The target is a heavy-metal-associated (HMA) domain-containing protein from Spirochaetota, and the sequence used here may be just one domain of it.

Target sequence: MKTKTITINGMHCGSCVKLIKDEFAKIETIHSVDIDLGKKEAVIEYSSDELDLHELDTLIQPFGFSIIDKKKLNLN

The starting design is an 83-residue minibinder: SARRAARRLLRRLRRRPKRAIRVYRDFVREAERSRSRDARRVLRILERFVREEGVDFDIMTNEKMAYAIIRNLIKEVIEELAN

Backbone model:
Amino acid sequence: MKTKTITINGMHCGSCVKLIKDEFAKIETIHSVDIDLGKKEAVIEYSSDELDLHELDTLIQPFGFSIIDKKKLNLN
Amino acid sequence: SARRAARRLLRRLRRRPKRAIRVYRDFVREAERSRSRDARRVLRILERFVREEGVDFDIMTNEKMAYAIIRNLIKEVIEELAN
Repeated sequence: MKTKTITINGMHCGSCVKLIKDEFAKIETIHSVDIDLGKKEAVIEYSSDELDLHELDTLIQPFGFSIIDKKKLNLN
Repeated sequence: SARRAARRLLRRLRRRPKRAIRVYRDFVREAERSRSRDARRVLRILERFVREEGVDFDIMTNEKMAYAIIRNLIKEVIEELAN
């Protein structure tokens, strides 16, 4: 079981958190999603070799959310 | 019953998914003017959930988010009224 922490922009209320959890739960290899609204962070437990962030982003982008992975951020 | 009234509201929402905030606001106005116990009970629970979850429809511009959030709030009302 692996974990990854990602940043999700666009979360403004508790209903946003539930919506994102429901969308990610559609992915069978995801076992839990723990979201901190104040930090805009999701901690994901998963069983696959890699977590496909593009797939996750595609699930939630229509609602106006976006995924940012800190290790991929250009901080310039 | 209040549960049936909440289900009617959910059906109204599903007929107009791109106008979800208007459907919500129309219901609020109708329930505030209504002598119906059922409509007023649905409104009280719905407004409590909106406050507890920090939803602000005045700043919500994404249609799909608005529909999904309002749909989920109404489903929670239906579940609460089932108990």

The site on the target has two parts. One runs from loop residues Gly10, His12 and Cys13 into a helix bearing Gly14, Ser15, Cys16, Lys18, Leu19 and Asp22. The other comprises Pro62, Phe63, Gly64 and Phe65. All structures and binding effects described here are computed, not measured.

The binder meets this site with helix 3, helix 4 and the loop between them. We compare each mutant with the reference, meaning the best design so far, which at first is the starting design.

Consider Asn62→Trp. In the binder's loop, Asn62 hydrogen-bonds to the backbone of target Pro62 and rests against Phe63. Our calculations indicate that the change strongly disfavors complex formation. No reliable pose emerges, but a bulky indole probably cannot reproduce the small amide's bond in the same space.

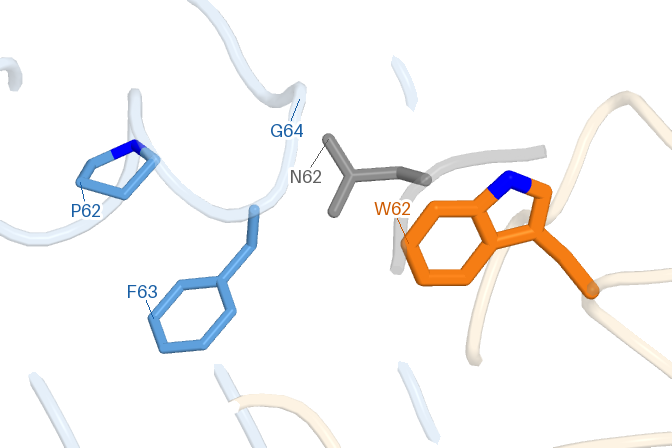
Asn62→Trp laid onto the reference pose, with the old side chain gray, the new one orange, and target Pro62, Phe63 and Gly64 blue. Each close-up shows one of several predicted models, with close polar atoms joined by dashes; the text counts only contacts that most of the models share.

Lys64→Glu/Glu76→Met alters two charges on helix 4. Lys64 lies against target Pro62 and Phe63, while Glu76 only grazes Lys18. Against the reference, predicted binding is far worse. The mutant cannot be placed with confidence, and we cannot divide the blame between the changes.

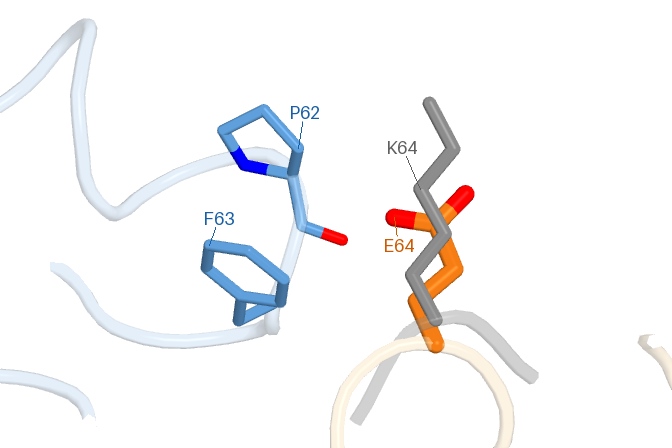
Lys64→Glu beside target Pro62 and Phe63.

Met65→Val shortens a helix 4 side chain that contacts the rings of target Phe63 and Phe65. Should this change be made, recognition of the target is expected to deteriorate sharply. The bound arrangement becomes uncertain. Valine may be too short to reach the rings, and its β-branching suits helices poorly.

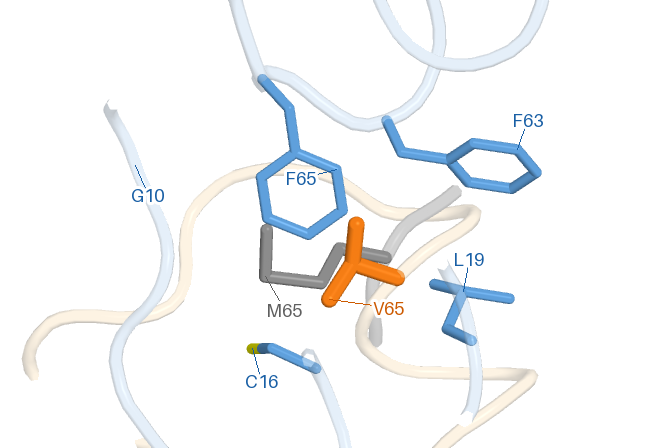
Met65→Val among target Cys16, Leu19, Phe63 and Phe65.

Met65→Arg puts a long, charged side chain where methionine meets the same two target rings. It yields a binder predicted to grip the target more firmly. Arg65 keeps both ring contacts, adds Cys16, and hydrogen-bonds to the target backbone at Gly10, Phe63 and Gly64, while binder Glu53 gains packing against Gly14. Arginine's hydrocarbon stem likely stands in for methionine as its guanidinium tip satisfies backbone carbonyls. This mutant becomes the reference.

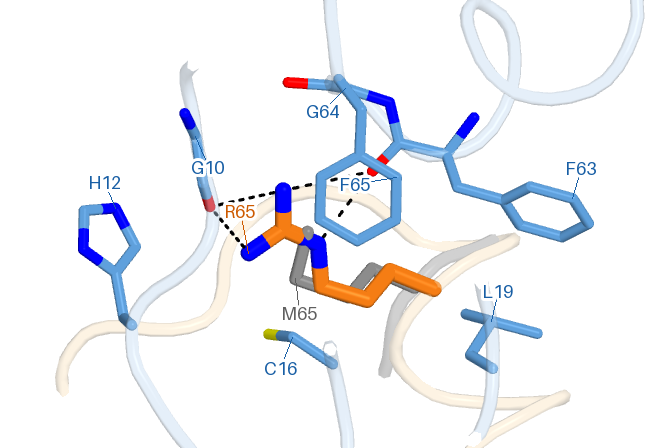
Met65→Arg among target Gly10, Cys16, Phe63, Gly64 and Phe65.

Ile69→Ser replaces a helix 4 residue that sits against target Ser15. With this change, modelled association seems to deteriorate greatly. There is no dependable pose to inspect, but small, polar serine plausibly leaves unfilled the space that isoleucine occupies.

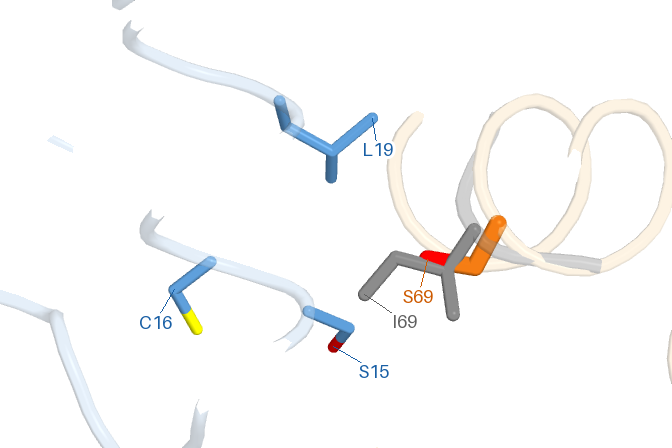
Ile69→Ser near target Ser15, Cys16 and Leu19.

Now take Val55→Ala/Arg65→Tyr. Loop residue Val55 brushes target Cys13 and Ser15, and Arg65 makes the backbone bonds we have just met. The calculations indicate that the pair strongly disfavors binding, and they settle on no convincing complex. Tyrosine cannot match arginine's array of hydrogen-bond donors, a likely cause, although Ala55 may contribute.

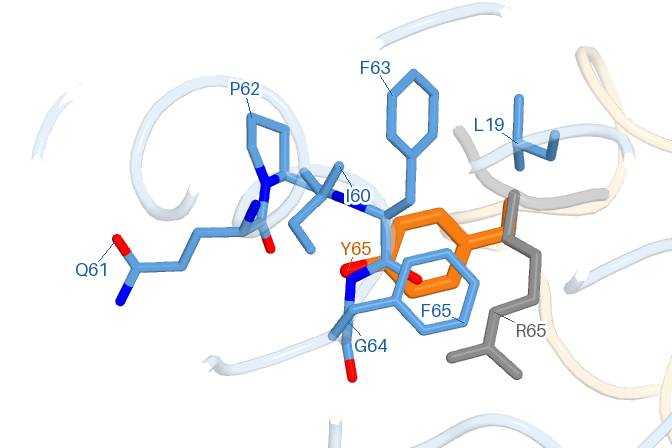
Arg65→Tyr laid onto the reference pose, with target Leu19, Phe63, Gly64 and Phe65.

Glu53→Ala/Leu73→Val involves both interface helices. On helix 3, Glu53 bonds backbone to backbone with target Gly14, hydrogen-bonds to Ser15 and forms a salt bridge with Lys18. On helix 4, Leu73 scarcely reaches Ser15. The predicted result is far worse than the reference, with no trustworthy pose. Alanine gives up the polar side-chain contacts, but its effect cannot be separated from valine's.

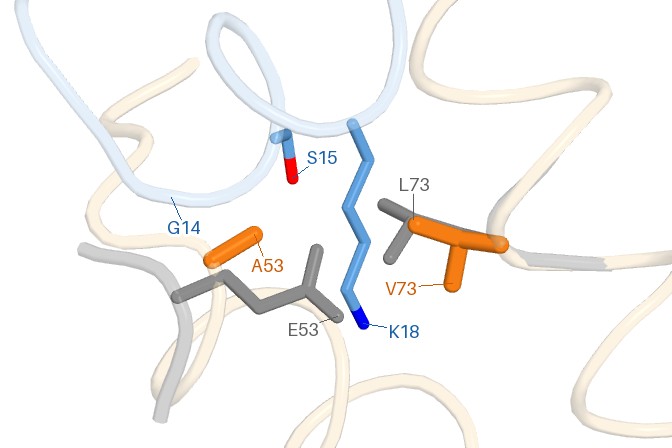
Glu53→Ala/Leu73→Val laid onto the reference pose, with target Gly14, Ser15 and Lys18.

Glu53→Asp/Asn62→Ser shortens both the acid facing target Gly14, Ser15 and Lys18 and the amide bonded to Pro62. Should both changes be made, recognition is predicted to fall steeply. Asp53 keeps the bonds to Gly14 and Ser15 but loses Lys18, while Ser62 merely skims Pro62, Phe63 and Gly64. Either loss could be responsible.

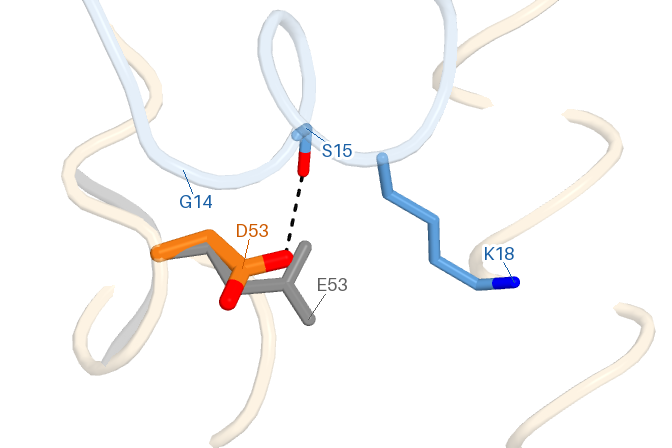
Glu53→Asp with target Gly14, Ser15 and Lys18.

Glu53→Asp alone shortens the same acid and leaves Asn62 in place. The resulting binder is predicted to grip about as firmly as the reference, which we keep. Asp53 holds target Gly14 and Ser15 and adds a bond to the Ser15 backbone, and binder Val55 gains contact with Cys13. Neither Asp53 nor binder Glu76 bridges to Lys18, so those salt bridges appear dispensable here. The comparison points to Ser62 as the previous mutant's liability.

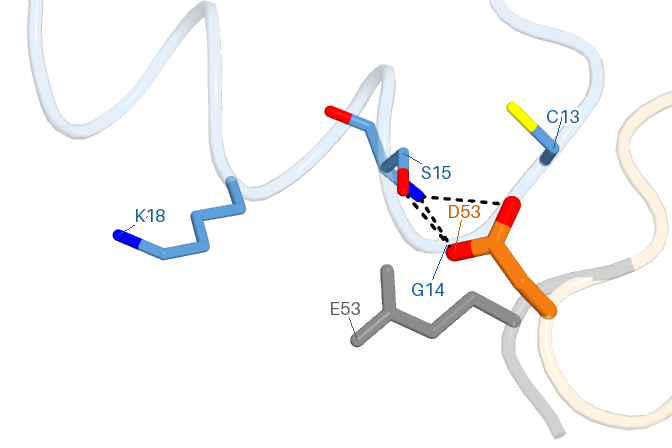
Glu53→Asp with target Cys13, Gly14, Ser15 and Lys18.

Gly54→Ala/Asn72→Met changes two residues in only light contact: Gly54, in the loop, with target Cys13, and Asn72, on helix 4, with Leu19 and Asp22. With this pair, computed association seems to improve. Met72 settles against target Ser15 and Lys18, while Ala54 still hardly meets Cys13. The new packing may help, as may a less flexible loop, but neither is tested alone. Both changes enter the reference.

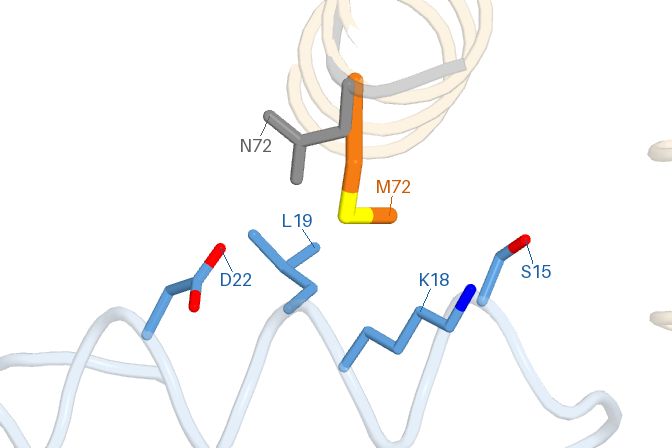
Asn72→Met near target Ser15, Lys18, Leu19 and Asp22.

Arg65→Ala/Glu76→Ser replaces the arginine bonded to the target backbone and the glutamate now paired with target Lys18. Our calculations indicate that this strongly disfavors the complex. Ala65 reaches only Phe63, and Ser76 makes no lasting contact. Binder Ala68 also loses Phe63, and Met72 loses Lys18. Since the Glu76 bridge disappears without apparent cost in Glu53→Asp, the missing arginine is the likelier cause.

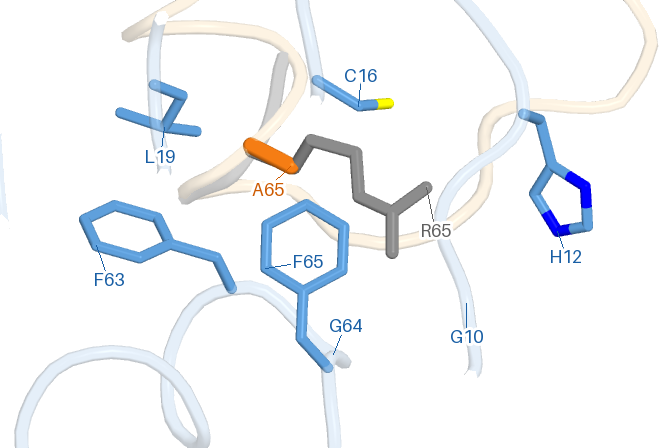
Arg65→Ala among target Gly10, Cys16, Phe63, Gly64 and Phe65.

Ile69→Leu swaps the residue lying against target Ser15 for its isomer. Relative to the reference, predicted binding is much worse. Leu69 touches both Ser15 and Leu19, but binder Glu53 no longer packs against Lys18, nor Arg65 against Cys16. Taken with the serine result, this suggests that the position needs isoleucine's shape as well as its hydrophobic bulk.

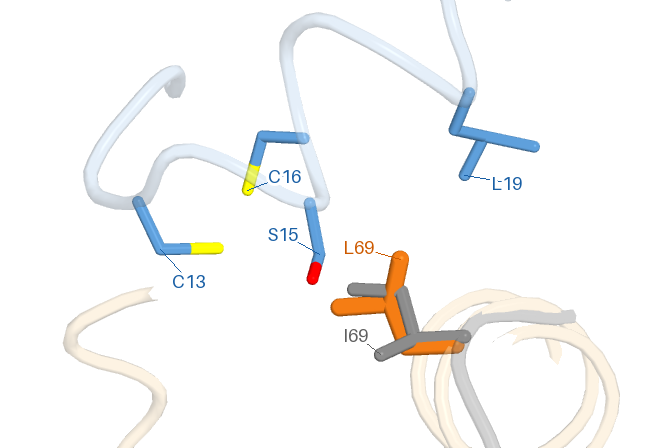
Ile69→Leu near target Cys13, Ser15, Cys16 and Leu19.

Lys64→Val/Arg65→Phe makes two neighbors hydrophobic. Lys64 lies along target Pro62 and Phe63, and Arg65 links both parts of the site. This yields a binder expected to hold the target far less firmly. Its placement is unresolved. Phenylalanine's side chain offers the backbone carbonyls no hydrogen bonds, which may explain the loss, though Val64 could share the blame.

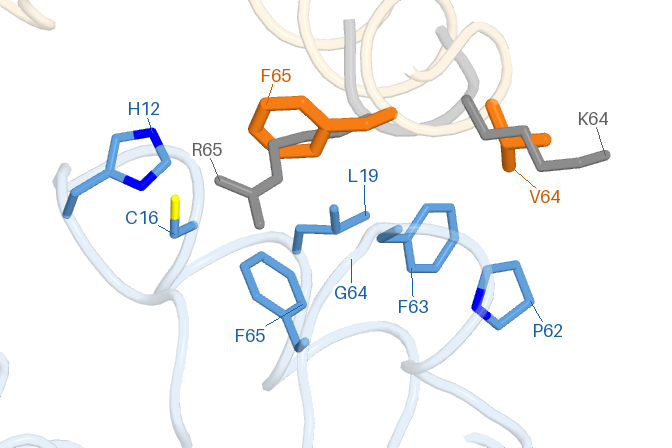
Lys64→Val/Arg65→Phe with target Cys16, Pro62, Phe63, Gly64 and Phe65.

Glu53→Gly removes the side chain that engages target Gly14, Ser15 and Lys18. With glycine, modelled association seems to deteriorate, though not drastically. Only the backbone bond to Gly14 survives. Because aspartate is tolerated without Lys18, the cost probably comes from the lost Ser15 bond and local packing, or from a more flexible helix.

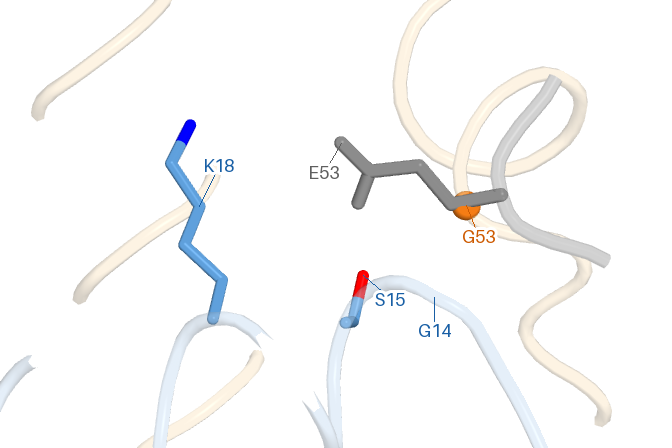
Glu53→Gly with target Gly14, Ser15 and Lys18.

Glu53→Gln/Asn62→Ser neutralizes the acid paired with target Lys18 and shortens the residue bonded to Pro62. The calculations indicate that complex formation is heavily disfavored. Gln53 keeps Gly14 and bonds to the Ser15 backbone, but has no salt bridge. Ser62 touches Phe63 without bonding to Pro62. Binder Ile59 gains target His12, while Ala68 loses Phe63. Both Ser62 mutants lack the Pro62 bond, which suggests that it matters, although glutamine is not cleared.

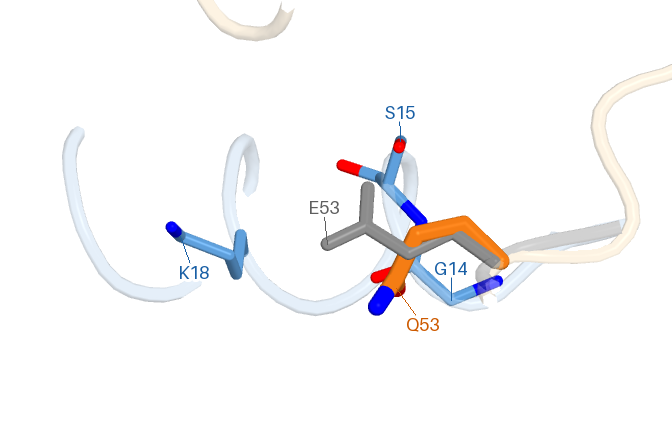
Glu53→Gln with target Gly14, Ser15 and Lys18.

Glu53→Asp/Ile70→Val trims the acid beside target Gly14, Ser15 and Lys18, along with a helix 4 residue that has no persistent target contact. Against the reference, predicted binding is better. Asp53 bonds to Gly14 and Ser15, packs against both, and this time keeps the Lys18 salt bridge. Val70 stays off the interface. Aspartate alone is neutral in an earlier reference, so the gain may come from Val70, the altered background or their combination; the contacts do not settle it. We carry both changes forward.

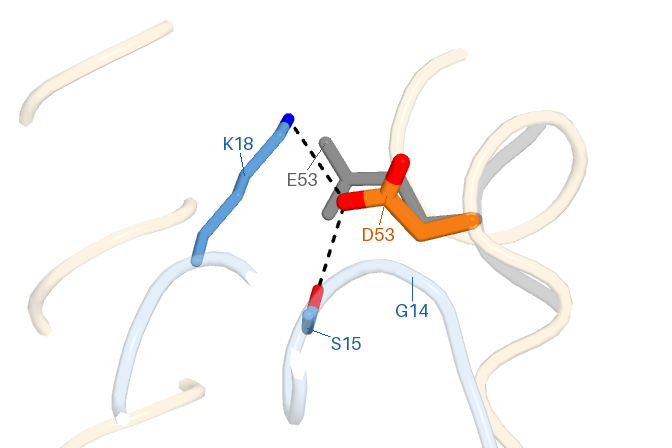
Glu53→Asp beside target Gly14, Ser15 and Lys18.

Leu73→Trp enlarges a helix 4 residue that only just reaches target Ser15. Should it be made, recognition is expected to deteriorate severely. Trp73 hydrogen-bonds to Ser15 and binder Val55 gains Cys13, while Glu76 loses its bridge to Lys18. Similar shifts at Val55 and Glu76 accompany the neutral Glu53→Asp mutant, so the contacts explain little. The large ring may crowd this edge of the interface.

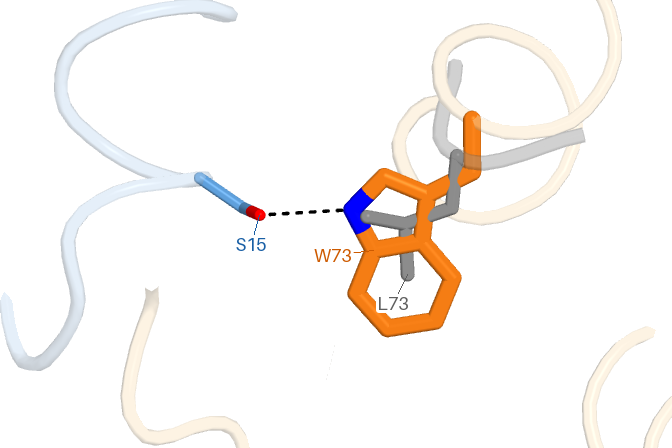
Leu73→Trp beside target Ser15.

Asp53→Pro/Lys64→Met changes the residue holding target Gly14, Ser15 and Lys18 and the lysine resting on Phe63. It yields a binder predicted to grip far less firmly, with no credible pose. Proline lacks both a carboxylate and a backbone NH and may distort helix 3, but Met64 is not tested separately.

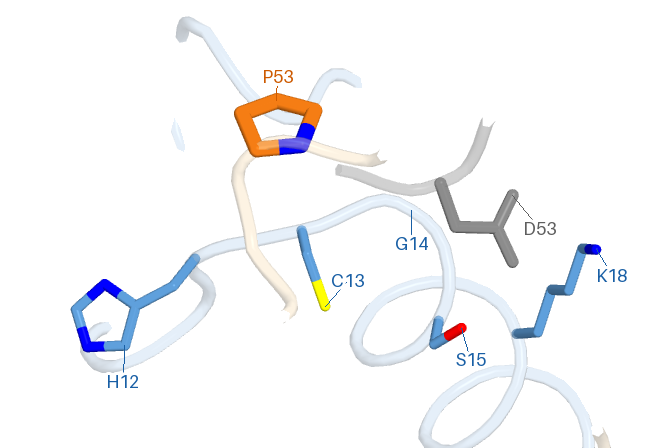
Asp53→Pro laid onto the reference pose, with target Cys13, Gly14, Ser15 and Lys18.

The best design overall carries Glu53→Asp/Gly54→Ala/Met65→Arg/Ile70→Val/Asn72→Met. It is predicted to bind far better than the starting design, and its interface is modelled with confidence.

Its sequence: SARRAARRLLRRLRRRPKRAIRVYRDFVREAERSRSRDARRVLRILERFVREDAVDFDIMTNEKRAYAIVRMLIKEVIEELAN

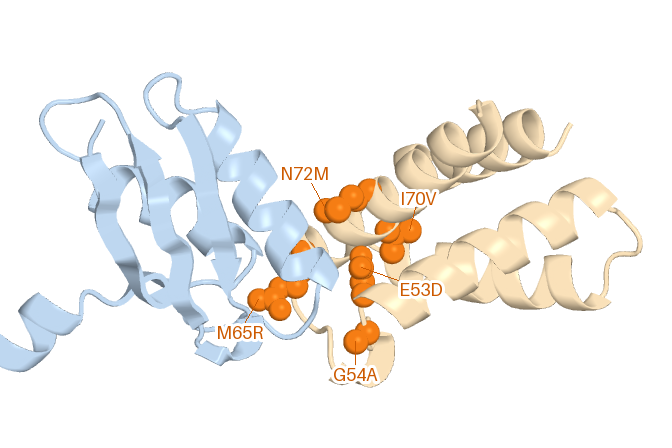
The whole final complex, with the target pale blue, the binder pale orange, and side chains that differ from the start as orange spheres.

What does this target want from a binder? The predictions favor hydrogen bonds to its exposed backbone, combined with packing around Phe63. The clearest case is arginine at binder position 65, which lies against target Cys16, Phe63 and Phe65 while bonding to Gly10, Phe63 and Gly64. They also favor asparagine at 62 for the Pro62 backbone, aspartate or glutamate at 53 for Gly14 and Ser15, and isoleucine at 69 against Ser15.

Around this core, binder Lys64 and Ala68 cover target Phe63, with Ala68 also meeting Leu19, and Met72 and Glu76 engage Lys18. Their individual worth is not isolated, and neither is that of Ala54 or Val70.

The predictions argue against tryptophan at 62 or 73, glycine at 53, valine at 65, and serine or leucine at 69. Paired changes also cast doubt on serine at 62, alanine or proline at 53, and alanine or aromatic rings at 65. As Leu69 and Trp73 show, a new contact is no guarantee of better predicted binding, so judge each change by its effect on the whole interface.